# Mutating a minibinder against ferredoxin III

The target was bacterial ferredoxin III, a member of a family of iron-sulfur electron carriers.

The target sequence, possibly a single domain of the protein: MEQIVSYRKNGTPFTPLYIAGVNHEKCIGCGRCFKVCGEEVFTLVERATLGLEDDDYEDEGAMVMKVKDDGNCIGCSACKRVCPKGAVTHAV

The starting design, a helical minibinder of 73 residues: SSDDEAADIIYNILKELRDKTKKAKKARGGKLSQEEIDKLVKEGAKLLEKNGLEDWVIDEMPPAFRILIIKNQ

The two are predicted to dock like this:
Amino acid sequence: MEQIVSYRKNGTPFTPLYIAGVNHEKCIGCGRCFKVCGEEVFTLVERATLGLEDDDYEDEGAMVMKVKDDGNCIGCSACKRVCPKGAVTHAV
Amino acid sequence: SSDDEAADIIYNILKELRDKTKKAKKARGGKLSQEEIDKLVKEGAKLLEKNGLEDWVIDEMPPAFRILIIKNQ
Repeated sequence: MEQIVSYRKNGTPFTPLYIAGVNHEKCIGCGRCFKVCGEEVFTLVERATLGLEDDDYEDEGAMVMKVKDDGNCIGCSACKRVCPKGAVTHAV
Repeated sequence: SSDDEAADIIYNILKELRDKTKKAKKARGGKLSQEEIDKLVKEGAKLLEKNGLEDWVIDEMPPAFRILIIKNQ
């Protein structure tokens, strides 16, 4: 287990979490996570390209956010905080 | 919405830190010192506060600024 220890503003330690994925069933394709991420982690794609089933979730529309390059993530969690549907997940 | 506005501001702050890091690297001709990195991290936090986003100076943000700076030196 390789974990980096970082420090909060108050000096206490924490382990950063990094992008793990986007829950395509919750995502509504709003683009906020893409907009906030300066590290090019995300890309917006059509749901059809992912083979997603047509569900009754009326807010979703035709587009969904996908993780393009998780290796660029810096662990800031901004994308998670701006997501209106809680679709963005982070992990060690 | 306010979340949509915050997303724009945060994107621009991250971009500014990235640009400042690259500029500082060119001026120095090499890797930044720990003091220079610490200064840039503090500048990022100040930019959040100046833009009314002091609530975003949270556990994850300053360490992420440090990672961003190290990636771009």

The target's site combined nonpolar side chains (V36, I74, C76, A78 and V82) and aromatic strand residues (F14 and Y18) with positive charges (R8, R32, K35 and R81) and the acidic loop residue E39. The binder faced it with helices 1 and 3. Below, residues belong to the binder unless marked as the target's.

Every structure and outcome here came from computational prediction, with nothing measured in an assay. In each round, a script mutated the best design so far, and the variant was compared with that design.

Round 1. D4E/R18K/E43D ranked far better than the start and was carried forward. On helix 1, D4 had hydrogen-bonded to target K35 through backbone, whereas the longer E4 lay against target V82. K18 kept the salt bridge to target E39 but lacked arginine's hydrogen bond to the target's G38 backbone. Position 43, on helix 2, stayed outside the interface. A7 exchanged target V36 for target A78 and V82, and D3 paired with target R81, suggesting that helix 1 had settled differently.

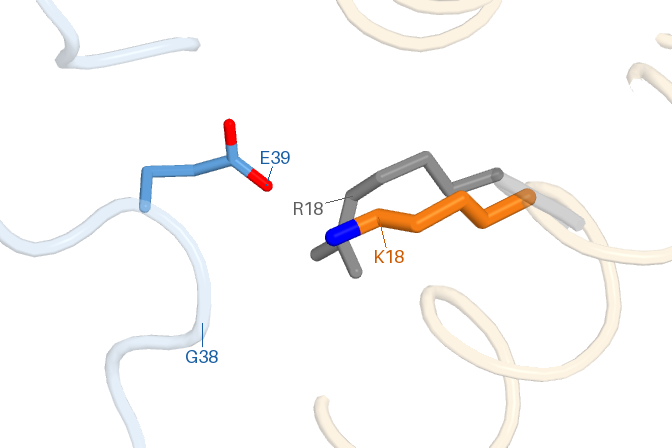
R18K beside target G38 and E39, with the old side chain gray, the new one orange and target residues blue. These views use one predicted model apiece and draw its polar contacts as dashes; the discussion ignores those that don't recur across predictions.

Round 2. Y11F/D59E/E60Q gave much lower predicted affinity. Without its hydroxyl, residue 11 still met target V36 but left target G38. On helix 3, neutral Q60 lost the salt bridge to target R8 and only grazed target F14. E59 formed its own bridge to that arginine, apparently too little to compensate.

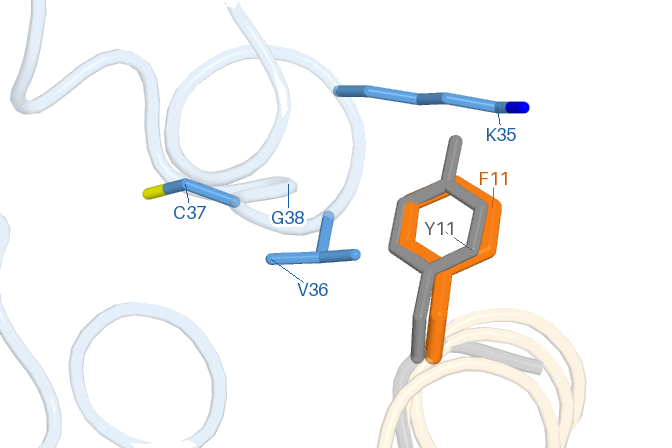
Y11F with target K35, V36, C37 and G38.

Round 3. D8F/N72R ranked far worse. D8 had only brushed target V36, while F8 rested on target K35 and V36, and R72 bridged to target E39 from a previously unengaged position. Other salt bridges appeared, but D3 lost its pairing with target R81 and I10 left target C76. The new contacts may have come at the expense of more useful ones.

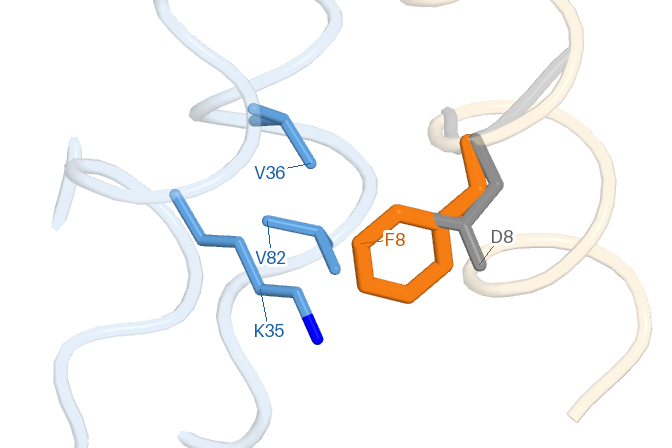
D8F near target K35, V36 and V82.

Round 4. With E4D/K18R, predicted affinity fell sharply. The shorter D4 left target V82 and scarcely reached target R32, while R18 kept the bridge to target E39. A7 also lost target A78, and I10 lost target C76. This variant was simply the start plus E43D, so the gain in round 1 probably required E4, K18 or both.

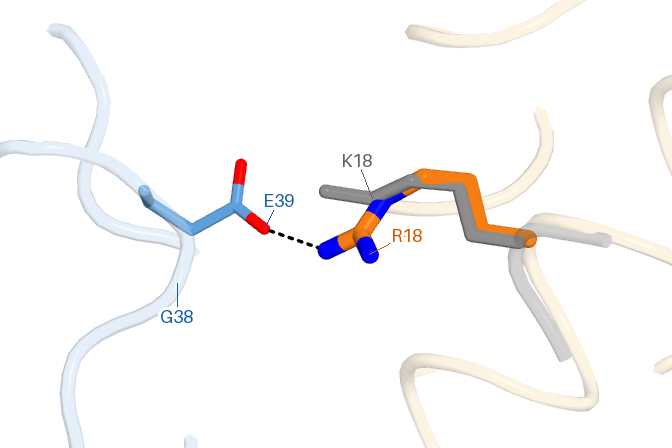
K18R alongside target G38 and E39.

Round 5. D3W/A7Q/D59W ranked far worse. D3 had paired with target R81, A7 had nestled against target A78 and V82, and D59 had touched target R8. The variant could not be placed reliably, leaving its contacts unknown. Removing acids beside arginines and crowding an alanine-sized space were both plausible causes.

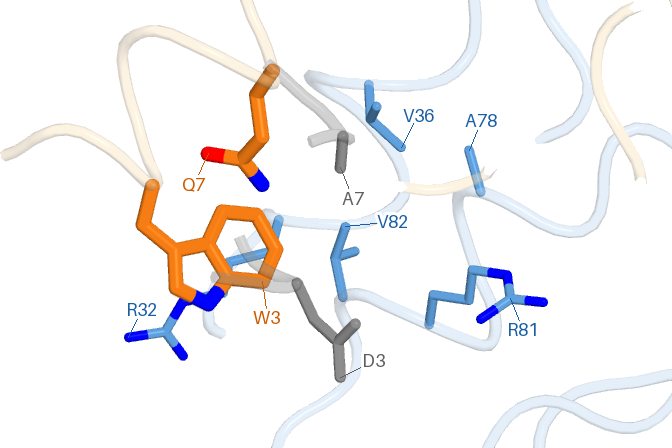
A7Q and D3W among target R32, V36, A78, R81 and V82.

Round 6. E4M/K71Y lowered predicted affinity greatly, and no dependable complex emerged. Methionine could in principle preserve E4's contact with target V82, though without the charge. Tyrosine could not replace K71's salt bridge to target E39, and may also have lost its hydrogen bond to the target's N72 backbone.

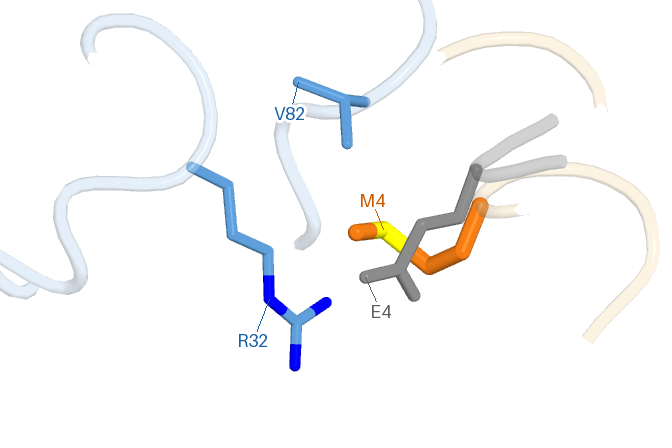
E4M near target R32 and V82, with the variant laid onto the earlier design's pose.

Round 7. A6I/A64G/L68M ranked far below the best design so far. A6 had touched target R81, while A64 and L68 had covered target I74, with A64 also meeting target C76. The new arrangement was uncertain. Glycine removes a packing methyl group and tends to loosen helices, but its effect could not be separated from the others.

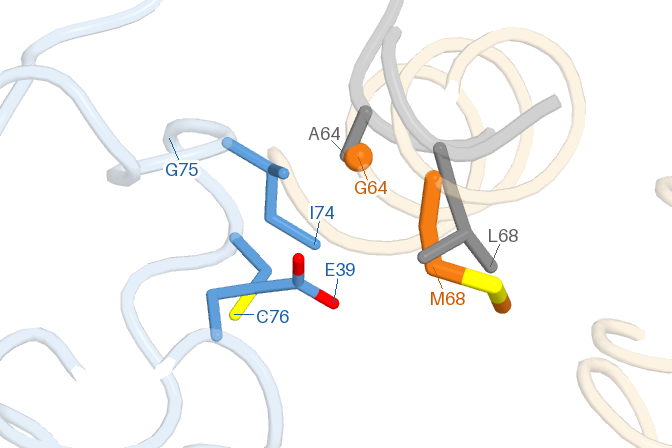
A64G and L68M with target E39, I74, G75 and C76.

Round 8. Predicted affinity was much lower for L14F/L68Q. Both leucines had contacted target I74, and L14, on helix 1, also reached target C76. No trustworthy placement resulted, perhaps because a rigid ring crowded this nonpolar patch or because a polar amide was costly to bury there.

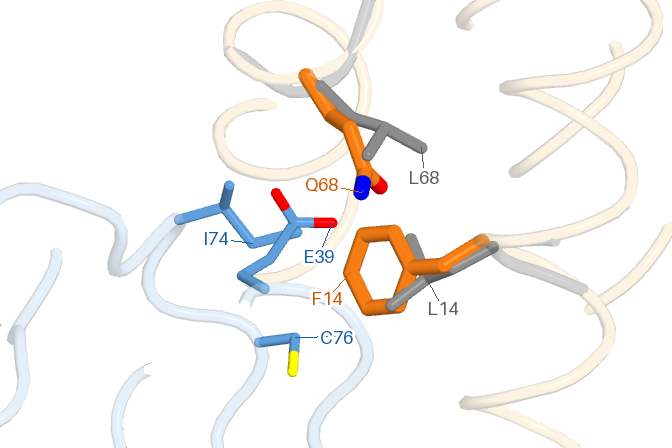
L14F and L68Q overlaid on the earlier design's pose, beside target E39, I74 and C76.

Round 9. W56Y/L68M ranked far worse, with its binding geometry unresolved. On helix 3, W56 had leaned on target R81 and L68 on target I74. A smaller ring or a more flexible chain might have fitted less snugly. Every variant at position 68 fared badly, although none changed it alone.

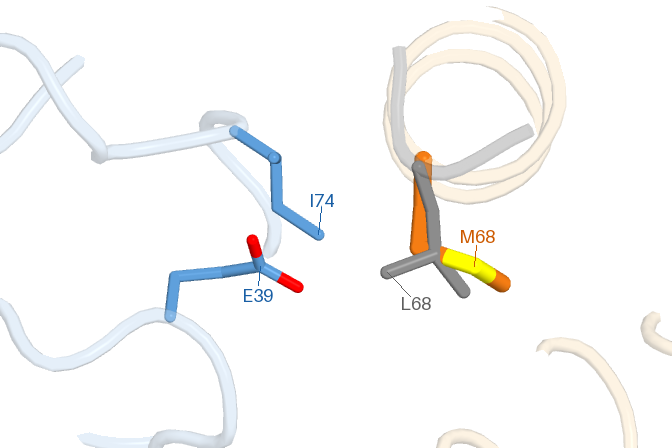
L68M next to target E39 and I74.

Round 10. D59W/A64N brought a large drop in predicted affinity and no clear docking arrangement. Tryptophan removed the negative charge beside target R8. Asparagine put a polar group where alanine had met target I74 and C76, a spot that may offer few hydrogen-bond partners.

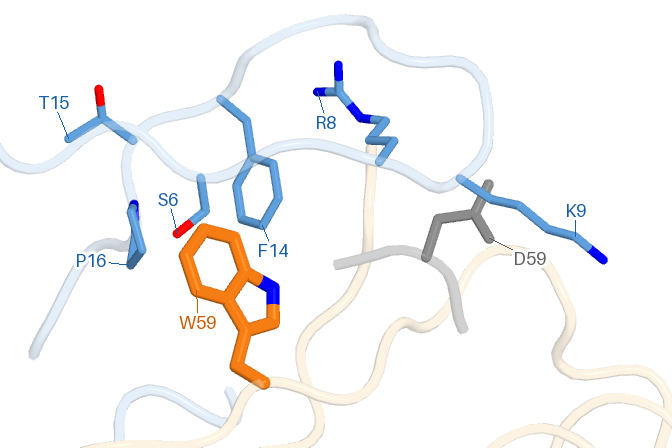
D59W superimposed on the earlier design's pose, near target S6, R8, F14 and P16.

Round 11. I10P/K18R ranked far worse. I10 had contacted target C76 and K18 had paired with target E39, but their replacements could not be located with confidence. Proline lacks the backbone amide hydrogen that a helix needs, so it probably disturbed helix 1, though R18 may have contributed.

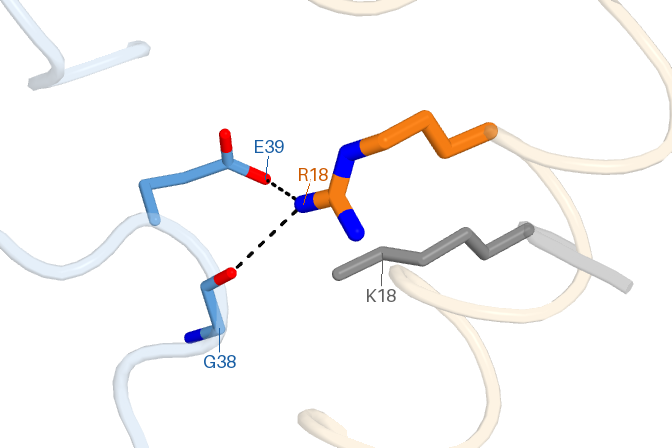
K18R shown with target G38 and E39.

Round 12. For A6W/E60W/P63W, predicted affinity was far lower. A6 had adjoined target R81, E60 had bridged to target R8, and P63 had sat against target F14 and P16. The modelled complex was unreliable, but excess bulk and the missing charge offered reasonable explanations.

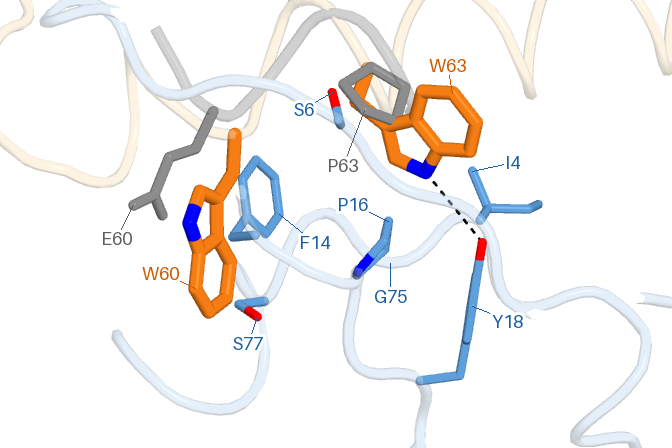
E60W and P63W among target S6, F14, P16, Y18 and S77.

Round 13. E4R/M61H/I67M ranked much worse and yielded no convincing interface. Previously, E4 had met target V82, M61 target C76, and I67 target Y18 and I74. Arginine may have been repelled by nearby target R32, while histidine made a nonpolar contact on helix 3 more polar.

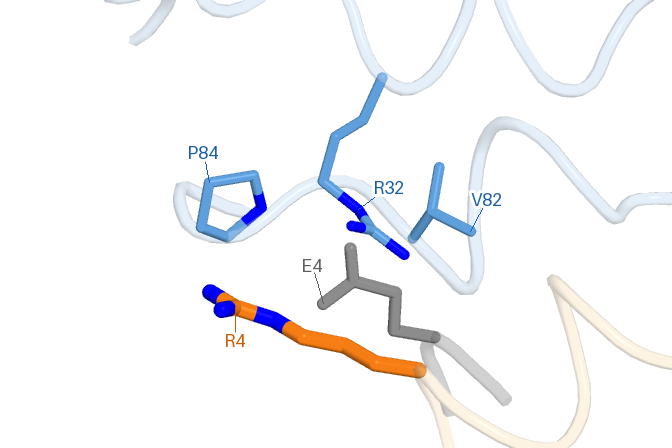
E4R near target R32, V82 and P84.

Round 14. D3E/A7G/E60A cut predicted affinity steeply, leaving the binder's position in doubt. E3 retained the charge that had paired with target R81. Glycine, however, removed the methyl group facing target A78 and V82, and A60 could not bridge to target R8, so either loss might have mattered.

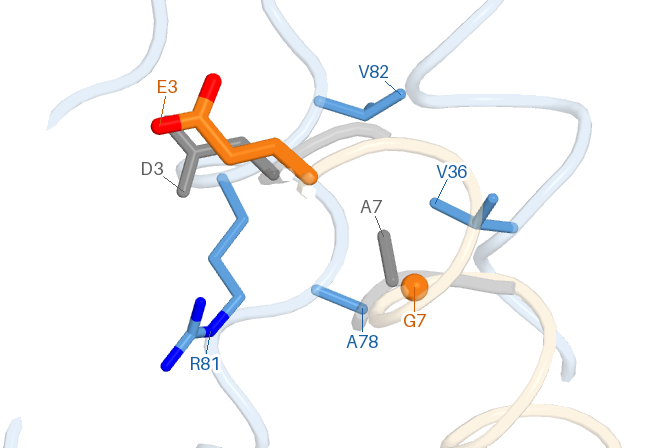
A7G and D3E laid onto the earlier design's pose, with target V36, A78, R81 and V82.

Round 15. D8F/V41I ranked better and became the best design so far. F8 lay against target V36, a nonpolar surface that aspartate had hardly reached. Position 41, on helix 2, had no lasting target contact before or after. V57 replaced W56 against target R81, and Y11 left target G38. The ring plausibly helped, but D8F had also appeared in the far worse variant of round 3. N72R may have masked a benefit there, or V41I may have helped indirectly here.

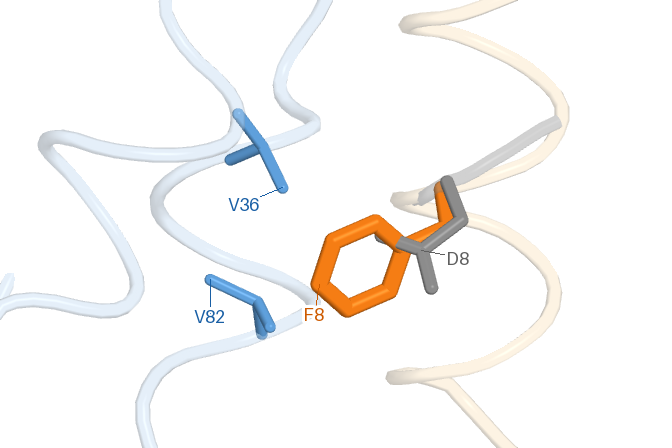
D8F beside target V36 and V82.

Round 16. L14Y/D59G/K71E ranked far worse than the round 15 design, and its contacts could not be established. Tyrosine added bulk and a hydroxyl where leucine had met target I74 and C76, and glycine removed the side chain touching target R8. E71 probably turned attraction to target E39 into repulsion.

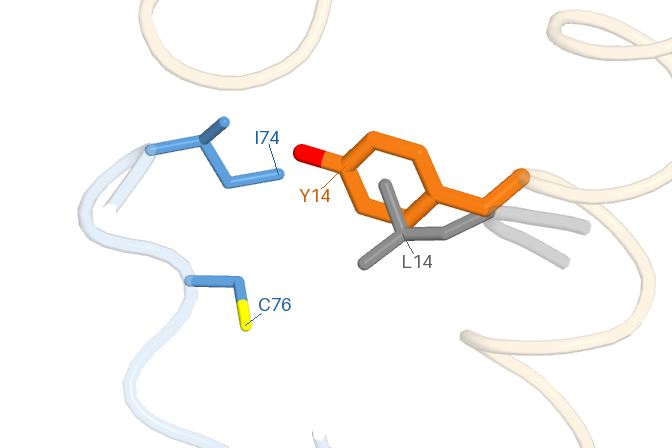
L14Y overlaid on the earlier design's pose, next to target I74 and C76.

Round 17. A64V/I67L left predicted affinity essentially unchanged and was not kept. V64 retained target I74 and C76 and added target G75, while L67 met target Y18 and I74 as isoleucine had. Losses elsewhere, including M61 against target C76, may have offset any gain. Modest nonpolar changes thus seemed tolerable here.

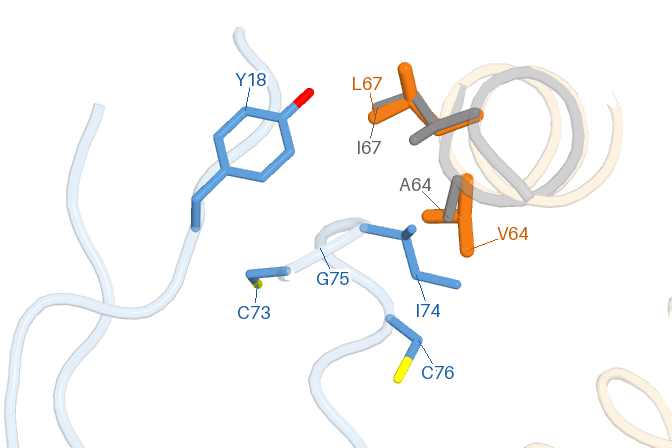
A64V and I67L with target Y18, I74, G75 and C76.

Round 18. Y11Q/K18E/E60I ranked worse. Q11 still touched target V36, I60 still touched target F14, and F8 gained target V82. However, E18 no longer engaged target E39, and I60 lost the bridge to target R8. The missing charge pairs were a likely cause, though the interface survived without them.

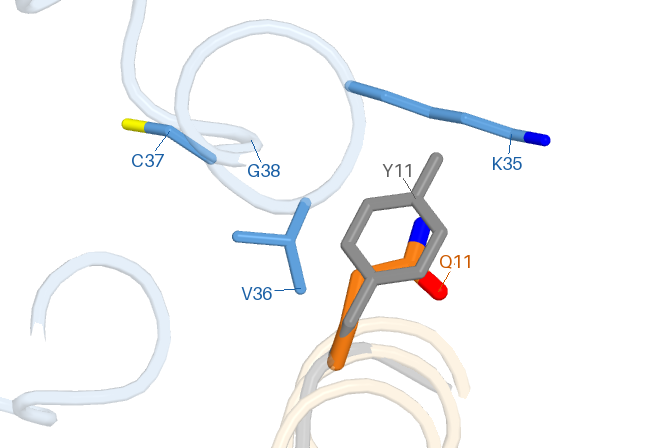
Y11Q alongside target K35, V36, C37 and G38.

Round 19. F8L/I10L/K18M had much lower predicted affinity and no credible placement. F8 had covered target V36, and I10 target C76 and A78. Methionine could not preserve K18's bridge to target E39. Since round 18 had lost that bridge with a smaller penalty, the different shapes of the leucines may also have counted.

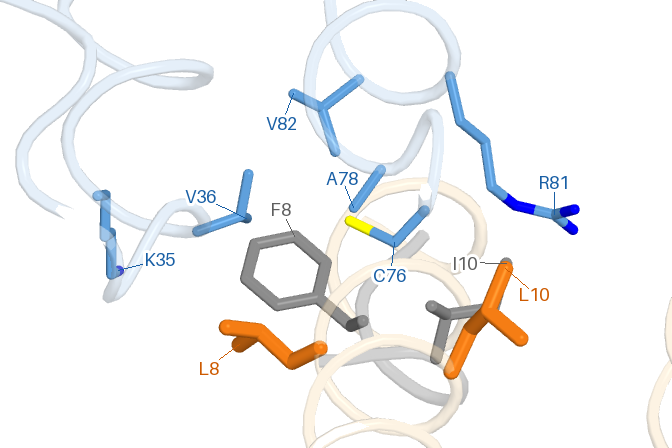
I10L and F8L among target K35, V36, C76, A78 and V82.

The best design overall came from round 15 and carried D4E/D8F/R18K/V41I/E43D. It ranked far better than the start, and its interface was predicted with confidence.

Its sequence: SSDEEAAFIIYNILKELKDKTKKAKKARGGKLSQEEIDKLIKDGAKLLEKNGLEDWVIDEMPPAFRILIIKNQ

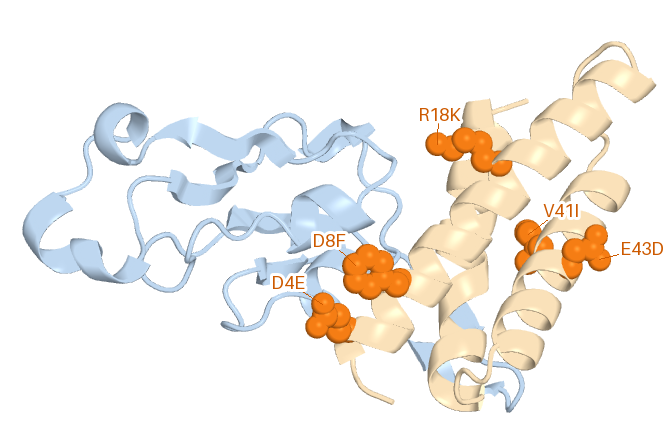
The whole final complex, with the target pale blue, the binder pale orange and side chains that differ from the start as orange spheres.

The predictions favored a closely fitted nonpolar center. L14, M61, A64, I67 and L68 covered the target's I74 and C76 loop, with valine at 64 and leucine at 67 tolerated together. Along helix 1, a small A7 faced target A78 and V82, I10 met target C76 and A78, and aromatic F8 and Y11 lay on target V36. On helix 3, compact P63 sat against target F14 and P16.

Around that center, the predictions favored complementary charges: acidic D3, E4 and E60 opposite target R81, R32 and R8, respectively, and lysines at 18 and 71 opposite target E39. The clearest evidence concerned E4 and K18 as a pair. Because mutations always came in groups, preferences at single positions remained inferences.

The predictions argued against variants that removed or reversed those charges, put polar groups against the target's nonpolar loop, replaced small interface residues with tryptophan, or introduced glycine or proline into the contacting helices.